# A helical minibinder against a Treponema HMA2 domain

The starting design is a three-helix minibinder set against an HMA2 domain-containing protein from Treponema sp. No experimental measurements enter this account: the structures and the effects on binding are all computed.

Target sequence: MIITSFIPGRVRLRAKIFTDAELYVRAESIFKNSFGNAIKNYEYNPLNGSILIEYDSTKIPLENLMLRQDFFKKLNYQAEHFSAKNRDVIVTMLDELEKLLKEL

Starting binder: MDEELEEFKEQAGKRFGATEEQYKKAVEIFEKLMKKSDGEGDKNENLLYFILILARVIEEEKKQ

Backbone model:
């Protein structure tokens, strides 16, 4: 995952994993269910794997997310090396992400 | 010392138009949370964490 632009309350991310629409929809659902109204808008481009996220910075649970950096580092490594070979691993890690975020 | 991360944090401060006080507060929060973590993210993850912290610092001051 790389950051392509940012201003307060808006960030654009790009990752190869987001060119897989089924994985994107799964990830979006997990974050929407976990973060509620902290995310104001998602704009998705499947052609280049770009997501624009508009957020309320006061509602993001940064403290809880940063406690679990080891998990997010491992997930990001798999996402950066995304291919048909590791898709099943990523699906499993997205299920783990859902459980992790529900515990927050 | 990770000079690359420090440069990115300064660049984010300039891009957000943060005051020196806001920037210093965001750095303090970032470092405090990094000490509590179960690990360390990579460079892009650390930058994202800092961007989100800095955005919070700026927004909370507007609501006061």

The binder's first helix covers target Phe6, Ile7 and Pro8. Its second helix meets target Met66, and the following loop runs along target Leu67 to Asp70. Its third helix stretches across the site, from target Met1 and Asn76 to Ser57 and Glu63. Each candidate changes the template, meaning the best binder so far, and is compared with it.

## The loop and the surface around target Met66

What happens with S37L, E40S and Y49M together? Binder Ser37 hydrogen-bonds to the backbone of target Met66, Glu40 only grazes target Gln69 and Lys73, and Tyr49 rests on target Met66 and Gln69. Predicted binding is greatly reduced, and no reliable pose emerges. Losing the serine's bond or the aromatic ring could be responsible.

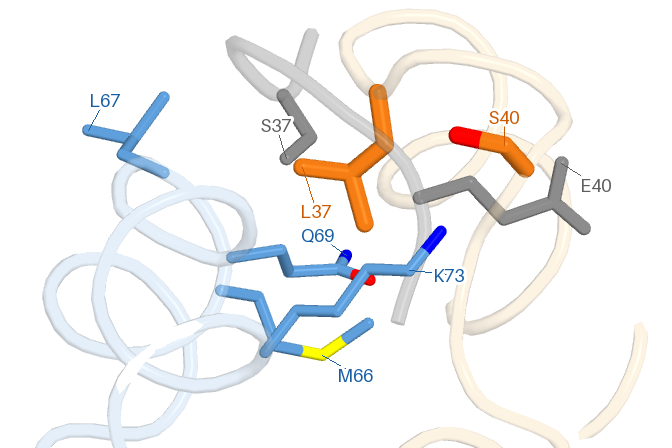
S37L and E40S laid onto the earlier pose near target Met66, Leu67, Gln69 and Lys73, with old side chains gray, new ones orange and target residues blue. These views use one predicted model apiece and draw its polar contacts as dashes; the text follows the consensus of the predictions, so the two can differ.

How does the pair G41Y and Y49V fare? The backbone of binder Gly41 bonds to target Gln69, which Tyr49 also touches. This candidate comes out far behind in the prediction, without a dependable pose. Tyrosine may restrict a loop that needs glycine's flexibility, and valine may be too short to replace the ring.

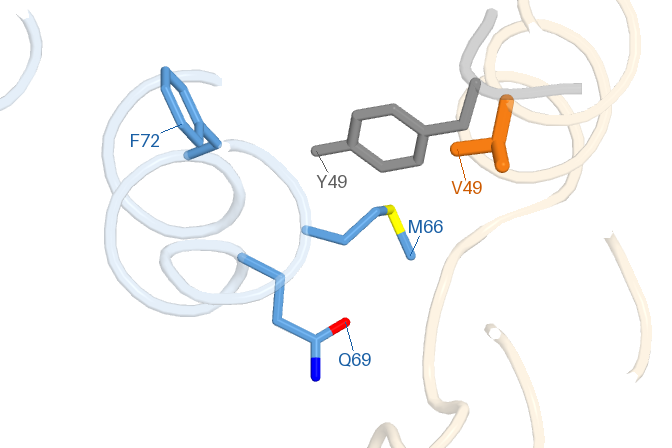
Y49V beside target Met66, Gln69 and Phe72.

What does I53F do alone? Binder Ile53 lies against target Met66. The change is computed to be unfavorable. Phenylalanine reaches target Leu62 and Glu63 as well, but binder Ala12, Arg15 and Phe16 all leave target Phe6. In this setting, the local gain seems to cost contact elsewhere.

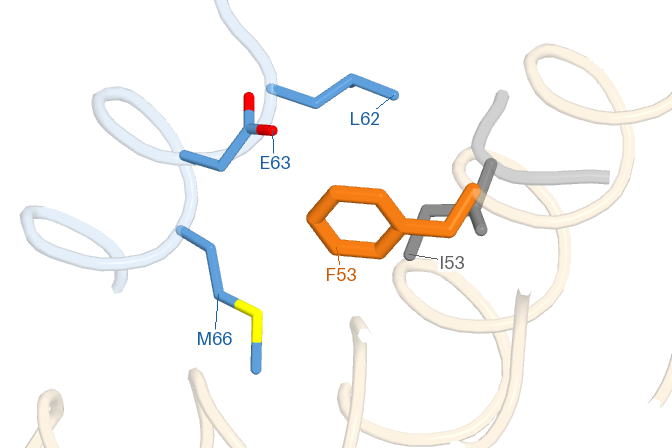
I53F beside target Leu62, Glu63 and Met66.

## The first and third helices

What follows from R15L? Binder Arg15 lies against the ring of target Phe6. The change is predicted to be very harmful, and the binder can no longer be placed with confidence. A long, positively charged side chain may suit this aromatic edge better than a short, branched hydrocarbon.

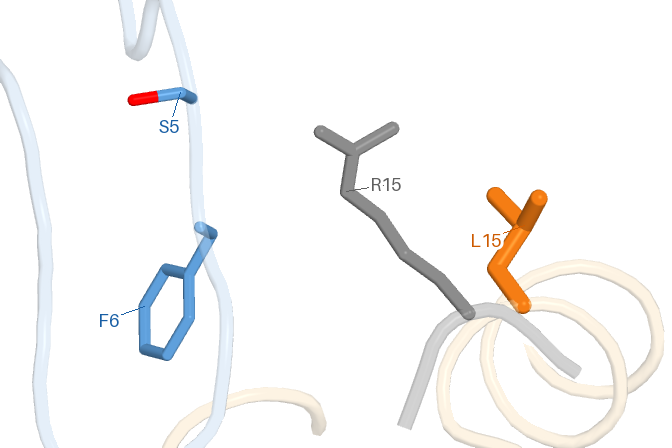
R15L near target Ser5 and Phe6.

How do R15K, F16L and Y49W act together? Binder Arg15 touches target Phe6, Phe16 covers target Phe6 through Pro8, and Tyr49 meets target Met66 and Gln69. Predicted binding is essentially unchanged, so the template stays. Lysine and leucine keep their predecessors' partners, while tryptophan touches target Leu65, Met66 and Phe72. Binder Phe30 and Ser37 lose their hold on Met66, perhaps offsetting any gain.

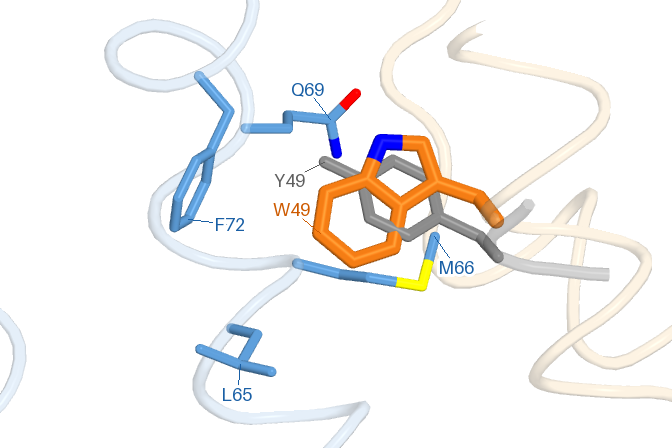
Y49W among target Leu65, Met66, Gln69 and Phe72.

What about F30L, G41L and R56H? Binder Phe30 touches target Met66, and Gly41 bonds to target Gln69. Arg56 lies along target Ser57 and Leu62, bonds to the Ile60 backbone and forms a salt bridge with Glu63. The combination is computed to be strongly unfavorable, with no trustworthy pose. Shorter and mostly uncharged, histidine would struggle to keep that bridge, though the other changes may contribute.

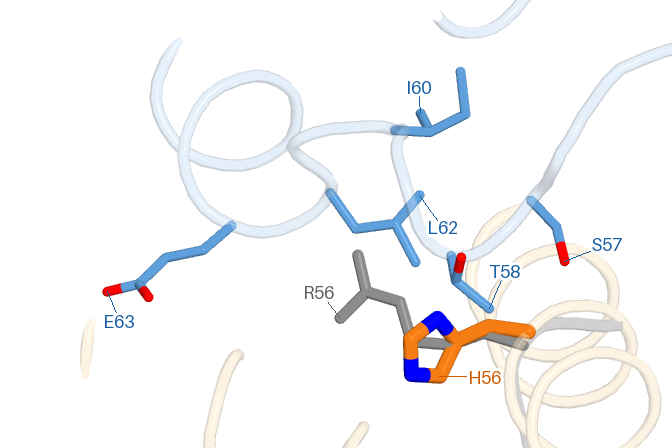
R56H near target Ser57, Ile60, Leu62 and Glu63.

What is the effect of pairing Y49W with A55D? Binder Tyr49 sits on target Met66 and Gln69, while Ala55 touches target Tyr55 and bonds through its backbone to target Ser57. Predicted binding is improved, and both changes enter the template. Trp49 spreads over target Leu62, Leu65, Met66, Gln69 and Phe72, and Asp55 hydrogen-bonds to target Tyr55 and the Gly9 backbone. A broad ring plausibly suits the hydrophobic patch and a carboxylate the nearby donors, but their shares of the gain are unresolved.

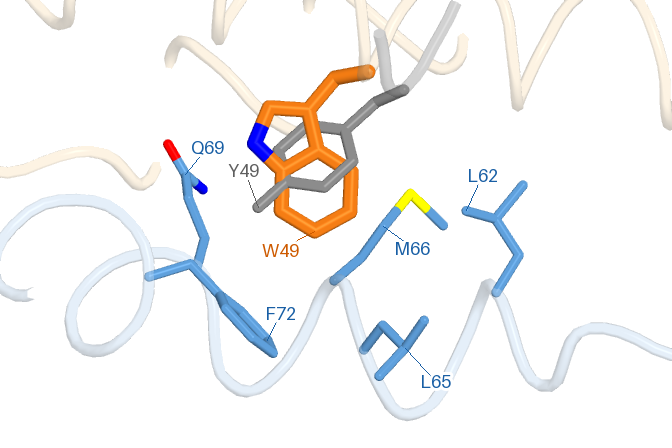
Y49W among target Leu62, Leu65, Met66, Gln69 and Phe72.

How does I53F behave on this template? Binder Ile53 still contacts target Met66. The candidate comes out behind in the prediction. The ring again adds target Leu62 and Glu63, but the pose shifts and binder Ala12 and Arg15 lose target Phe6. The added bulk may be levering the first helix away.

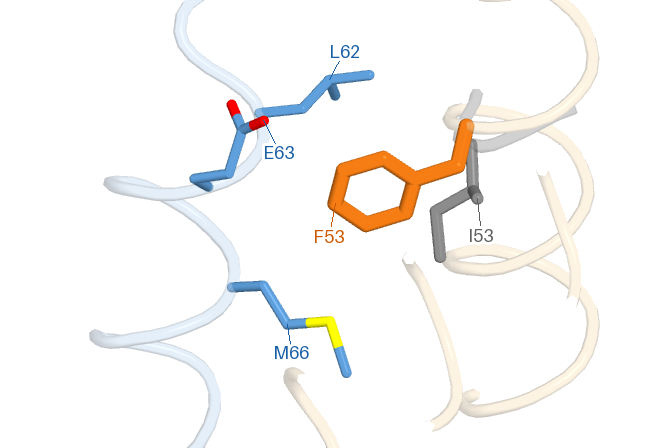
I53F against target Leu62, Glu63 and Met66.

What results from F16Y, G39W and R56H? Binder Phe16 covers target Phe6 through Pro8, the Gly39 backbone bonds to target Lys73, and Arg56 pairs with target Glu63. Predicted binding is sharply reduced, and the pose is left uncertain. Histidine is again a suspect, although a bulky tryptophan in the loop or the added hydroxyl could also be disruptive.

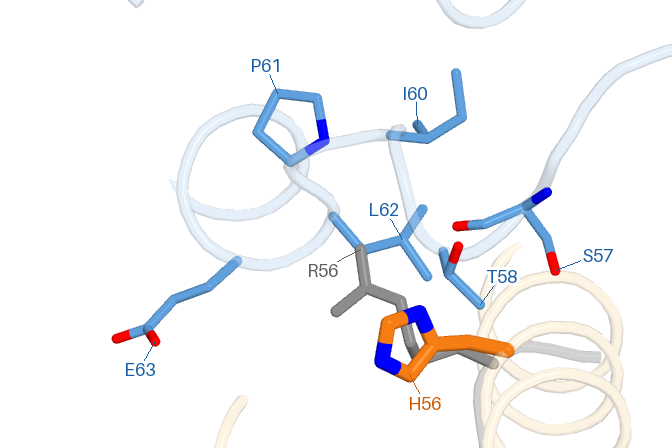
R56H near target Ser57, Ile60, Pro61, Leu62 and Glu63.

## The target helix from Leu62 to Asn76

What happens when S37A, E45L and I53F are combined? Binder Ser37 now bonds to target Lys73, Glu45 bonds to that residue's backbone and touches target Asn76, and Ile53 meets target Met66. The set is predicted to be helpful, and all three changes are carried forward. Ala37 settles on target Leu67, Leu45 on Phe72 and Lys73, and Phe53 on Leu62, Glu63 and Met66. Since I53F alone was unfavorable, the new nonpolar contacts at 37 and 45 may either accommodate the ring or outweigh its cost.

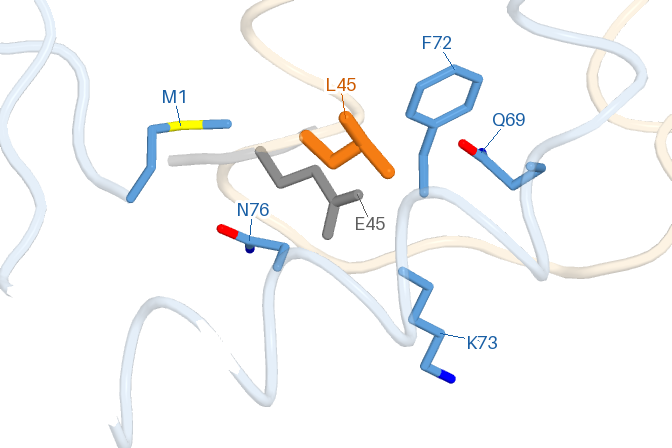
E45L near target Met1, Gln69, Phe72, Lys73 and Asn76.

How do L48V and W49Y compare with this template? Binder Leu48 only brushes target Met1, Ile3 and Val11, whereas Trp49 covers target Leu65, Met66 and Phe72 and bonds to Gln69. The pair comes out far behind in the prediction. Val48 touches target Ile3 and Phe6, but Tyr49 retains only Met66, and binder Phe8, Ala12 and Arg15 lose Phe6. Reduced coverage of the hydrophobic patch is a likely cause.

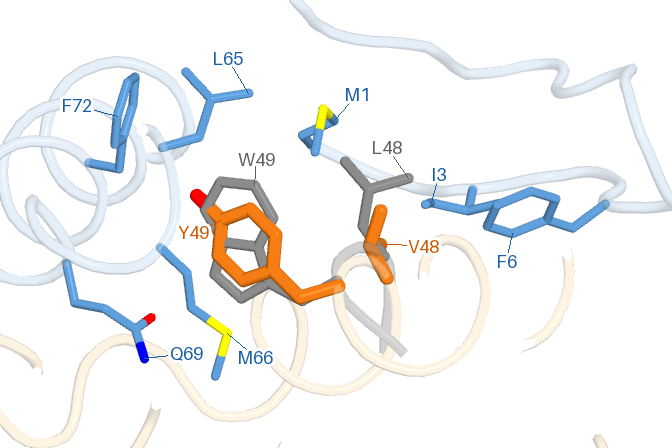
W49Y and L48V near target Ile3, Phe6, Leu65, Met66 and Phe72.

What does W49V do by itself? Binder Trp49 spans target Leu65, Met66, Gln69 and Phe72. The change is computed to be highly unfavorable. Valine reaches only Met66, and the backbone bond between binder Asp38 and target Leu67 disappears. This single change suggests that the large ring both fills the patch and helps seat the neighboring loop.

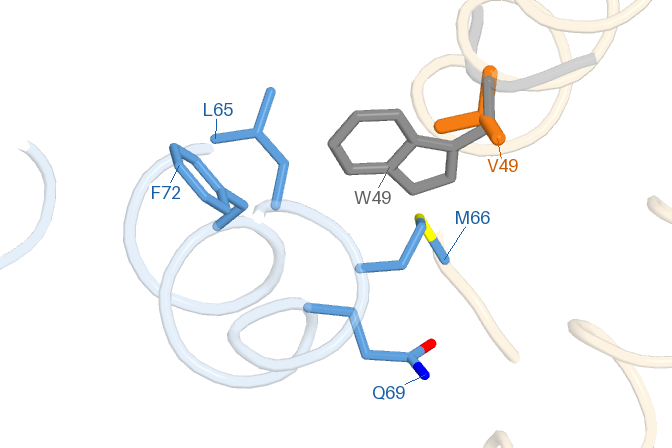
W49V near target Leu65, Met66, Gln69 and Phe72.

And L33V, in the second helix? Binder Leu33 lies against target Glu63, Met66 and Leu67. Here predicted binding is improved, and Val33 joins the template. It keeps the same partners, while binder Gly39 gains a backbone bond to target Gln69 and Asn46 loses its bond there. The smaller side chain may fit more comfortably, but the contacts give no clear explanation.

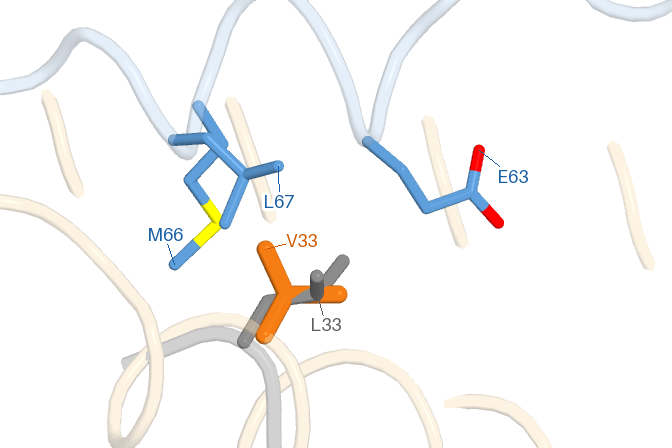
L33V against target Glu63, Met66 and Leu67.

## The rim of the interface

What comes of F16Y, L45S and N46H? Binder Phe16 covers target Phe6 through Pro8, Leu45 rests on target Phe72 and Lys73, and Asn46 is only just in reach of target Gln69. The candidate is predicted to be harmful. Tyr16 keeps only Pro8, Ser45 gives up the leucine's packing, and His46 remains peripheral. With the first helix also leaving Phe6, lost nonpolar contact at both edges probably matters.

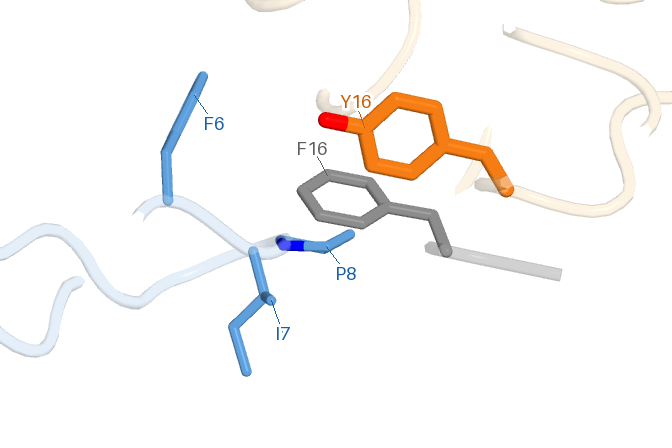
F16Y near target Phe6, Ile7 and Pro8.

How does the binder respond to N46S, L52A and R56G? Binder Asn46 skims target Gln69, Leu52 sits on target Tyr55 and Leu62, and Arg56 lines target Ser57, Thr58 and Leu62 while pairing with Glu63. Predicted binding falls steeply. Ser46 and Gly56 have no lasting target contact, and Ala52 keeps only Leu62. The missing salt bridge and packing are plausible causes, and glycine may also weaken the helix.

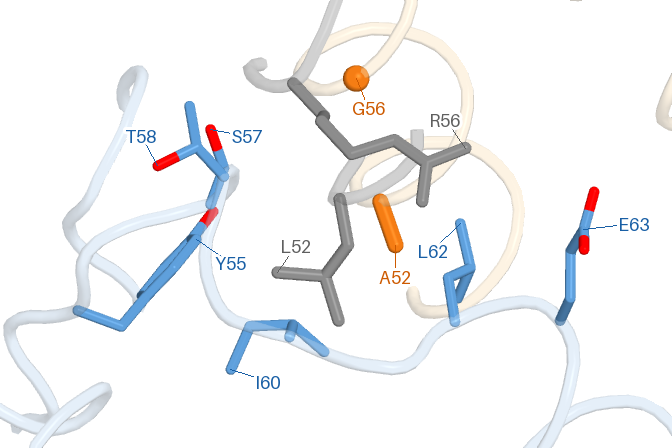
R56G and L52A near target Tyr55, Ser57, Thr58, Leu62 and Glu63.

What about R15M, D38T and N44W together? Binder Arg15 lies on target Phe6 and bonds to its backbone. Asp38 bonds to the backbone of target Leu67, Gln69 and Asp70, and Asn44 to that of target Met1. The combination is computed to be very unfavorable. Met15 and Thr38 make only glancing contact, and Trp44 makes none consistently. These positions appear to need polar groups matched to the target backbone, though no one change can be blamed.

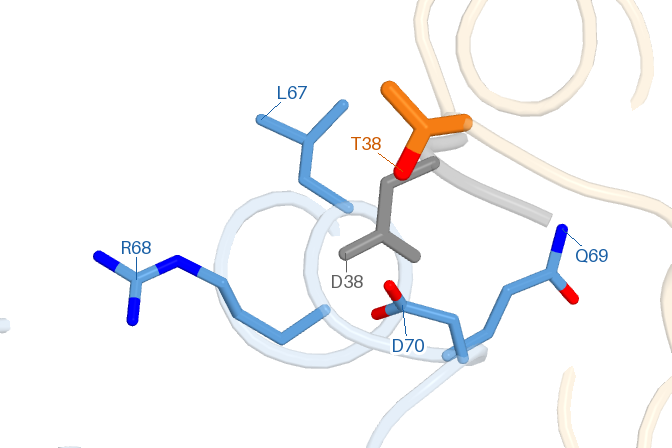
D38T beside target Leu67, Arg68, Gln69 and Asp70.

What does F16L do alone? Binder Phe16 covers target Phe6, Ile7 and Pro8. The change is predicted to be harmless but brings no clear gain, so phenylalanine stays. Leucine touches the same residues, suggesting that this spot needs nonpolar bulk more than an aromatic ring.

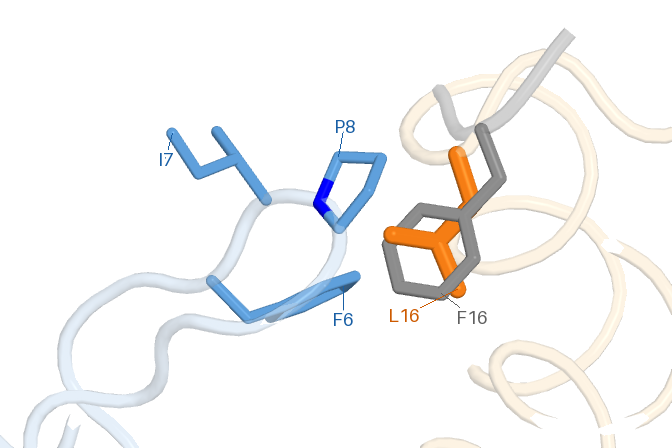
F16L beside target Phe6, Ile7 and Pro8.

## What the target asks of a binder

The best design carries L33V, S37A, E45L, Y49W, I53F and A55D. It comes out far ahead of the start in the prediction, with a confidently modelled interface.

Final binder: MDEELEEFKEQAGKRFGATEEQYKKAVEIFEKVMKKADGEGDKNLNLLWFILFLDRVIEEEKKQ

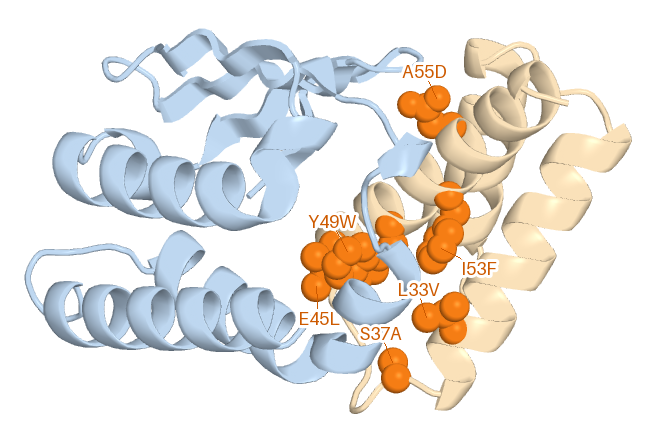
The final complex, with the target pale blue, the binder pale orange and side chains that differ from the start shown as orange spheres.

The predictions favor a nonpolar center over target Leu62, Leu65, Met66, Leu67 and Phe72. Tryptophan at binder position 49 has the most direct support, flanked by Leu45 and Leu52, with compact Val33 and Ala37 nearby. Phe53 is favored only in company with the changes at 37 and 45.

Around that center, the predictions favor polar anchors: binder Asp38 and Asn44 on the target backbone, Asp55 at target Gly9 and Tyr55, and Arg56 opposite target Glu63. Evidence for these comes from combined changes. Near target Phe6, they favor a long, basic residue at binder position 15 and phenylalanine or leucine at 16.

The changes to avoid, by these predictions, are shrinking Trp49, placing leucine at 15, and adding bulk that draws the first helix off target Phe6. Replacing Arg56, putting tyrosine at 16 or enlarging the loop glycines at 39 and 41 also warrants caution, since each appears only in combinations computed to be unfavorable.